A tryptophan stood out on the helical face of the target, a DUF2203 domain-containing protein from Polyangiaceae, where a 94-residue minibinder was modelled. All structures were computed, and each mutation's effect was inferred from the predicted interface rather than measured.

Target sequence: MSTSRIWTIEEANALVPRLSSMIGRQLALASDVERCWQELVQAVQSPAATPDQLIEMARNGSELARARERELSEKIAAYESGWQEIEELGVVVKDQRIGLCDFYGRLDGALVWLCWRYGEPAVEHYHGLEAGYAGRKPITAERRRQLLN

Starting binder: MAEKRRYLEELREFLREFAAAIERGDDPERFLEERLGDFARAMFELGGLASASRGSVEPRRGYTKAQWRRLAFDVYLAIRRQAKRLAREEAAAR

Folding the sequences together gives this model.
């Protein structure tokens, strides 16, 4: 049950260049967050702590630790904001680590996922709502005519 | 909403237990394999990651303690995102 729009293949493919650029930026931000996290871990030097505990310790720690925590917080916020921007396009992000995205499509009156993964030049696969990435099927020319346009 | 709060607390407990297993060297790989289903279900119920595919991106074995800690941090980020989503949903319902 979703207020998400229903996409045609043409609409989804028109978004792919922009979506690809946005996902690429997110993967770079993920690397920045990882770097900032490792720097915070080094600044606090506490081997036992959960991530929550490390962050709290940094906030109450040295000037260096506090600076690392502020930088990490900024990078996390940017990372999360970027994912929110992507979802506001009406795209369902299924796996952030690999940029796996689905668009709601309609085939013979039933909802399907039009499936796209970062790195693919276009939406060329679909799957039923209960199937995942591994069960996706190619969109043939005949199938393309059946999808809502 | 109360049900979604319960799932969020389940995720936080998962992270605490996972981090403890990592630090004690108490087989964090086995912990993750046994508890990943519960984590994925709680994430799904909160409206987060819906993919059921485990084989494409999951870490497997041979992780150093540092690599396990990094995975725990990734779990923390996923939970943080769900907490923010839930907070927004609750604000909108008022």
């Amino acid at each position: 049950m979703s207020t998400s729009r229903i996409w045609t293949i043409e609409e989804a493919n028109a978004l792919v260049p922009r979506l690809s650029s946005m996902i690429g930026r997110q993967l770079a931000l993920a690397s920045d967050v990882e770097r900032c996290w490792q720097e915070l871990v080094q600044a606090v030097q506490s081997p036992a702590a959960t991530p929550d505990q490390l962050i709290e310790m940094a906030r109450n720690g040295s000037e260096l630790a506090r600076a690392r925590e502020r930088e990490l917080s900024e990078k996390i916020a940017a990372y999360e904001s970027g994912w929110q921007e992507i979802e506001e396009l009406g795209v369902v992000v299924k796996d952030q680590r690999i940029g796996l995205c689905d668009f709601y499509g309609r085939l013979d009156g039933a909802l399907v996922w039009l499936c796209w993964r970062y790195g693919e030049p276009a939406v060329e696969h679909y799957h039923g709502l209960e199937a995942g990435y591994a069960g996706r099927k190619p969109i043939t020319a005949e199938r393309r005519r059946q999808l809502l346009n | 909403m109360a049900e979604k709060r319960r799932y969020l607390e389940e995720l936080r407990e998962f992270l605490r237990e996972f981090a403890a297993a990592i630090e004690r060297g108490d087989d964090p790989e086995r912990f993750l394999e046994e508890r990943l289903g519960d984590f994925a279900r709680a994430m799904f119920e909160l409206g987060g990651l819906a993919s059921a595919s485990r084989g494409s991106v999951e870490p497997r074995r041979g992780y150093t303690k540092a690599q396990w800690r990094r995975l725990a941090f990734d779990v923390y980020l996923a939970i943080r995102r769900q907490a923010k989503r839930l907070a927004r949903e609750e604000a909108a319902a008022r």

The binder's fourth helix made most of the starting interface. Its F73 lay against that tryptophan, W37, its Y76 and L77 covered nearby, mostly nonpolar surface, and its R70, R80 and K84 paired with target glutamates. Each mutant was made from the baseline, the best design up to that point, and compared with it.

F73W enlarged the binder ring that rested on target V33 and W37. Predicted affinity decreased. The mutant could not be placed reliably, which suggested that the space suited a phenyl ring better than the larger indole.

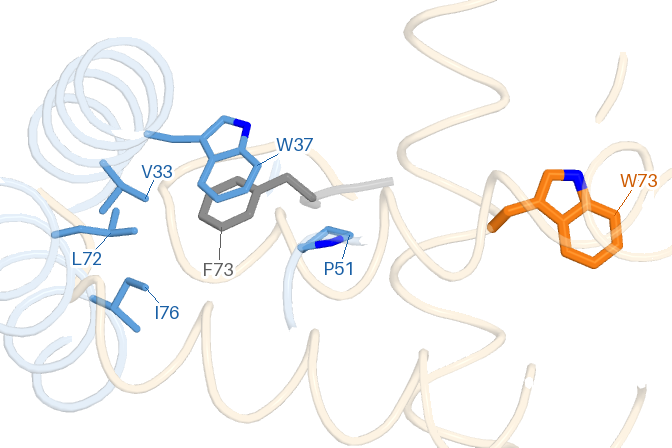
F73W overlaid on the earlier pose, with the old side chain gray, the new one orange, and target V33, W37, P51, L72 and I76 blue. Throughout, dashed lines are the polar contacts of just the one model drawn; a bond that most other predictions lack is treated as absent in the text.

L49D put an acid in a binder loop where leucine had made no consistent contact. The mutant was predicted to bind better and became the baseline. D49 formed a salt bridge with target K94, while binder A52 settled against the same lysine and the G55 backbone hydrogen-bonded to target R97. Charge pairing probably helped secure this second patch.

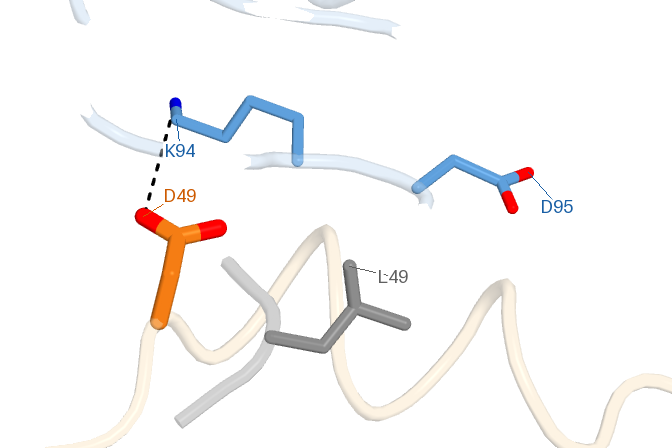
L49D beside target K94 and D95.

S56Y replaced a third-helix serine that only grazed target R97. It scored below the baseline. Although binder R81 picked up a hydrogen bond to target Q96, the tyrosine found no lasting partner and may have been too bulky to lie against the target there.

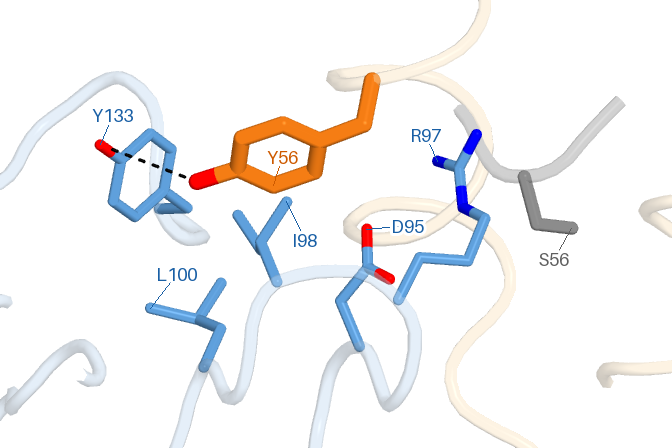
S56Y with the old binder overlaid on the new pose, near target D95, R97, I98, L100 and Y133.

R60S removed a positive charge from a binder loop, close to the equally positive target R97. The mutation was predicted to be harmful. Serine made no consistent contact, and since relieving repulsion would ordinarily help, the contacts left this result unexplained.

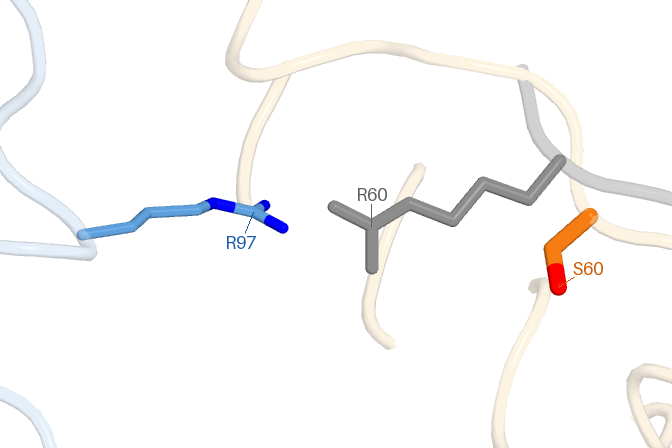
R60S near target R97.

R69Y swapped a fourth-helix arginine, in light contact with target P47, for tyrosine. Predicted affinity decreased sharply, and no dependable binding arrangement emerged. The arginine's marginal contact offered little explanation for so large a loss.

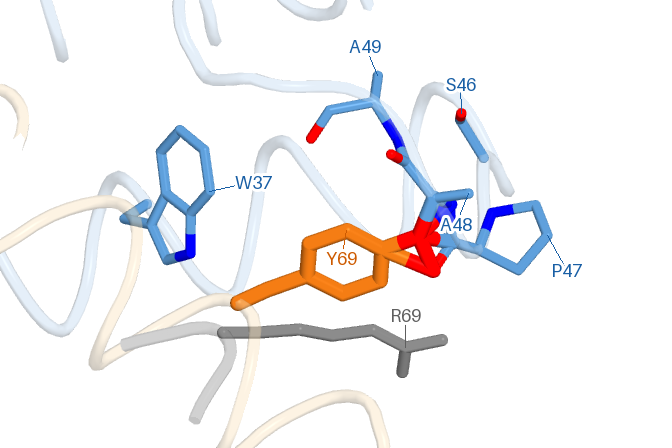
R69Y with target W37 and the stretch from S46 to A49.

E23R reversed the charge of a first-helix residue lying against target P47 and A48. This was predicted to impair binding severely. The binder's placement became uncertain, although the glutamate had had no salt bridge to lose.

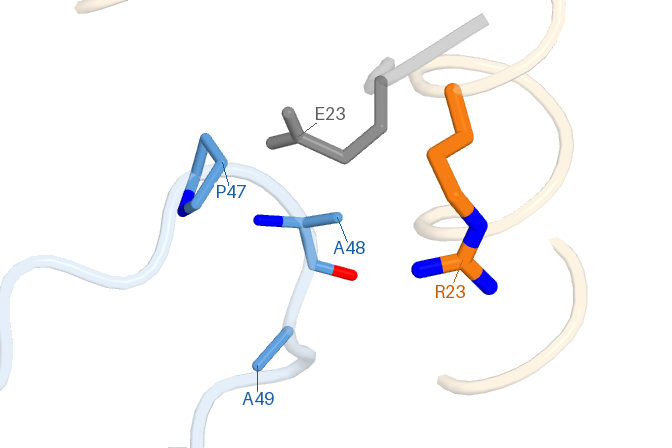
E23R overlaid on the earlier pose, beside target P47, A48 and A49.

R88M changed an arginine late in the fourth helix that had no regular partner on the target. It was predicted to be harmless but brought no gain, and was not kept. Methionine likewise stayed clear of the target.

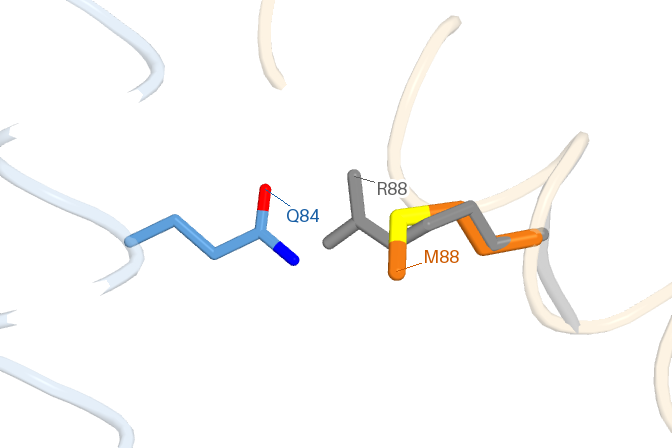
R88M near target Q84.

A19R introduced a long, charged side chain where a first-helix alanine sat against target T50. The mutant scored far below the baseline. It had no well-defined position on the target, perhaps because this close approach left room only for a small residue.

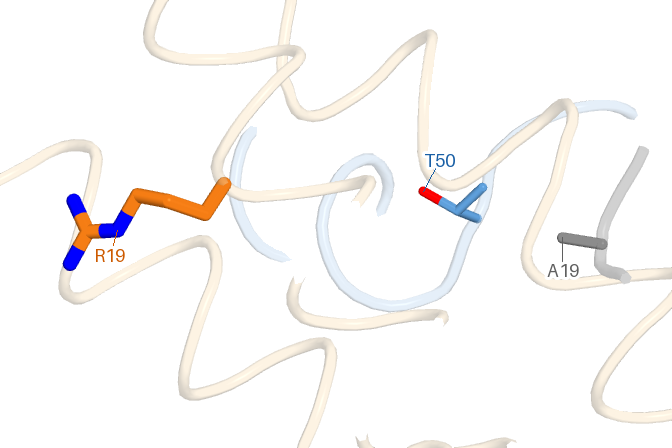
A19R overlaid on the earlier pose, next to target T50.

D74R reversed the charge of a fourth-helix aspartate that had not engaged the target. Predicted affinity increased, making L49D/D74R the baseline. R74 took over the salt bridge to target E34 from binder R70, and binder R81 came to rest on target Q96. Replacing an acid with a base near E34 plausibly improved the electrostatic match.

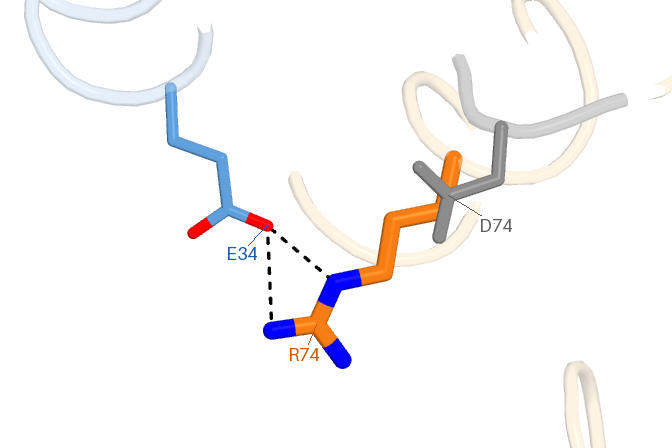
D74R beside target E34.

L15I moved the branch point of a first-helix side chain that leaned on target P51. This mutant was predicted to bind much worse. Isoleucine only brushed the proline, suggesting that the contact depended on leucine's shape as well as its hydrophobicity.

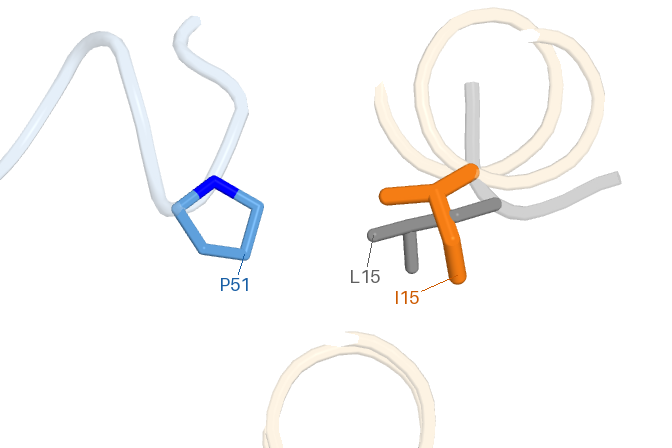
L15I next to target P51.

E23V placed a short, nonpolar residue where the binder's glutamate now contacted target A48. It was predicted to be very harmful. Valine still reached A48, but the binder shifted on the target. Taken with E23R, this hinted that glutamate's charge or shape helped set the pose, though the contacts did not show how.

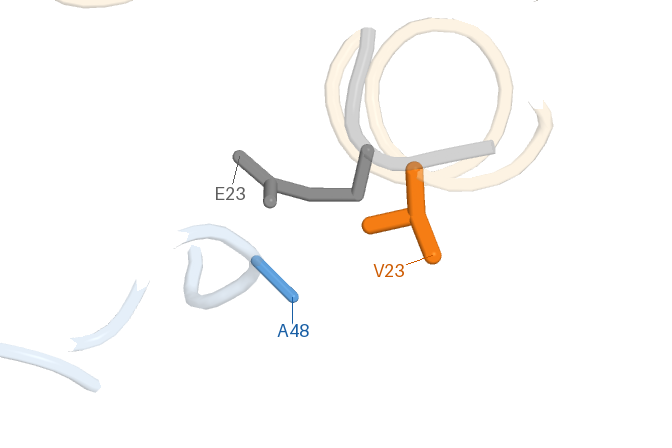
E23V near target A48, with the old binder overlaid on the new pose.

R74T exchanged the arginine paired with target E34 for a small, neutral residue. Predicted affinity decreased. Threonine lost touch with the target, and binder R81 no longer lay against target Q96. Binder R70 resumed the bridge to E34 and the S56 backbone hydrogen-bonded to target R97, but these apparently did not make up for R74.

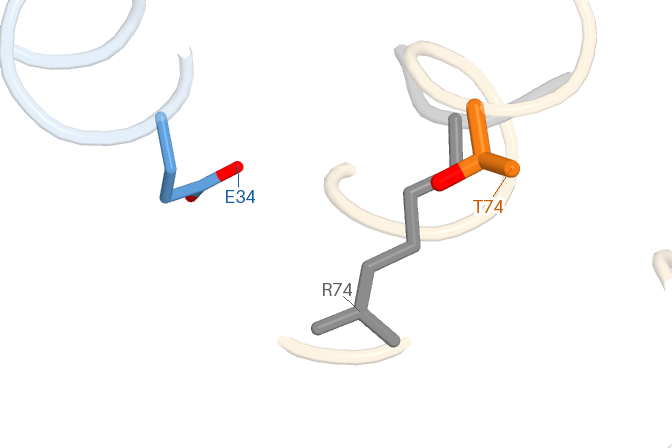
R74T beside target E34.

R70L replaced a fourth-helix arginine that by then only skimmed target E34 and Q38. The mutant scored above the baseline, and the mutation was carried forward. L70 packed against E34. With R74 supplying the countercharge, this position was probably better used for nonpolar contact with the glutamate's carbon chain.

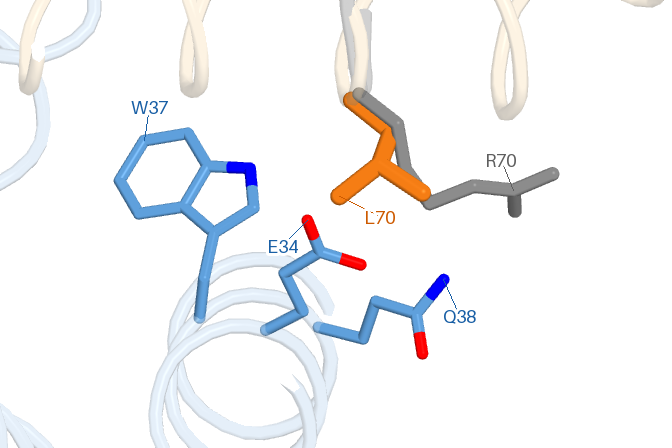
R70L among target E34, W37 and Q38.

R69L/R81F changed two fourth-helix arginines together. R69 had lightly touched target W37, while R81 had formed a salt bridge with target E87 and lain against Q96. The pair was predicted to improve binding greatly, and both joined the baseline. L69 made a backbone hydrogen bond to W37, and F81 nestled among target W83, E87, V93 and Q96.

Elsewhere in this mutant, binder A19 and F44 gained contact with target A49 and E130, respectively, and binder D49 formed a backbone-to-backbone hydrogen bond with target K94. The contacts of binder E23 with target A48 and binder G55 with target R97 were lost. Burial of the phenyl ring beside W83 and V93 was a plausible source of the gain, but neither mutation was tested alone, so neither could be given the credit.

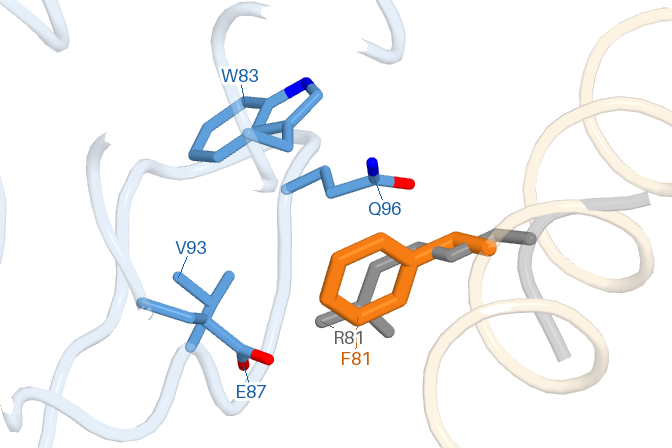
R81F among target W83, E87, V93 and Q96.

L69F put a ring at the binder position whose backbone bonded to target W37. Predicted affinity was essentially unchanged, so leucine stayed. F69 made only glancing contact with target W37 and A48. Its tolerance argued against ring size alone explaining R69Y, although that mutant had a different background.

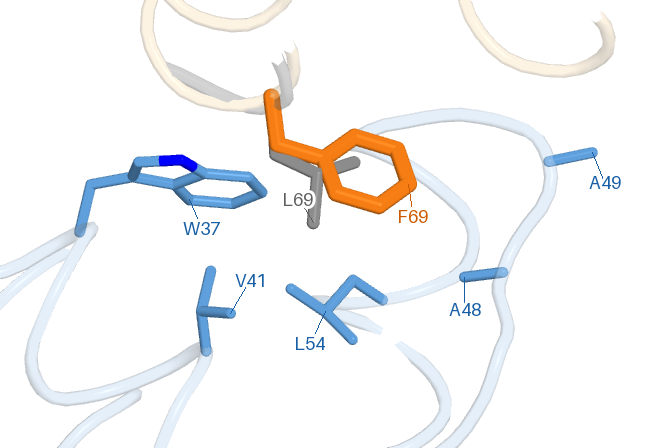
L69F with target W37, V41, A48, A49 and L54.

The best design overall was L49D/R69L/R70L/D74R/R81F. It had a confidently modelled interface and was predicted to bind far better than the start.

Final binder: MAEKRRYLEELREFLREFAAAIERGDDPERFLEERLGDFARAMFELGGDASASRGSVEPRRGYTKAQWLLLAFRVYLAIRFQAKRLAREEAAAR

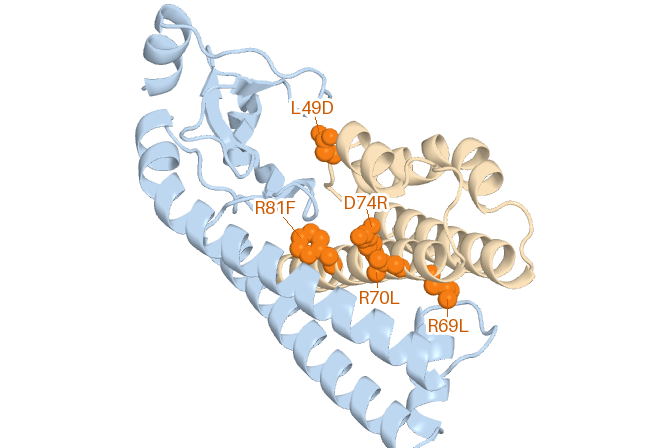
The final complex, with the target pale blue, the binder pale orange and side chains that differ from the start as orange spheres.

The predictions favored a fourth helix with a nonpolar center: phenylalanine at 73 against target V33, W37 and I76, accompanied by binder Y76, L77 and L70. They also favored phenylalanine at 81, beside target W83 and V93, in combination with leucine at 69. Around this center, basic residues met the target's acids, with binder R74 on E34, R80 and K84 on E80, and R85 and R88 on E87, although only R74 was shown by mutation to help. On one flank, an acid at binder position 49 suited the target strand bearing K94. On the other, the first helix fitted the target's P47 to P51 stretch best with leucine at 15, alanine at 19 and glutamate at 23. The predictions disfavored extra bulk at binder positions 19, 56 and 73, isoleucine at 15, arginine or valine at 23, tyrosine at 69, and trading R60 or R74 for a small polar residue.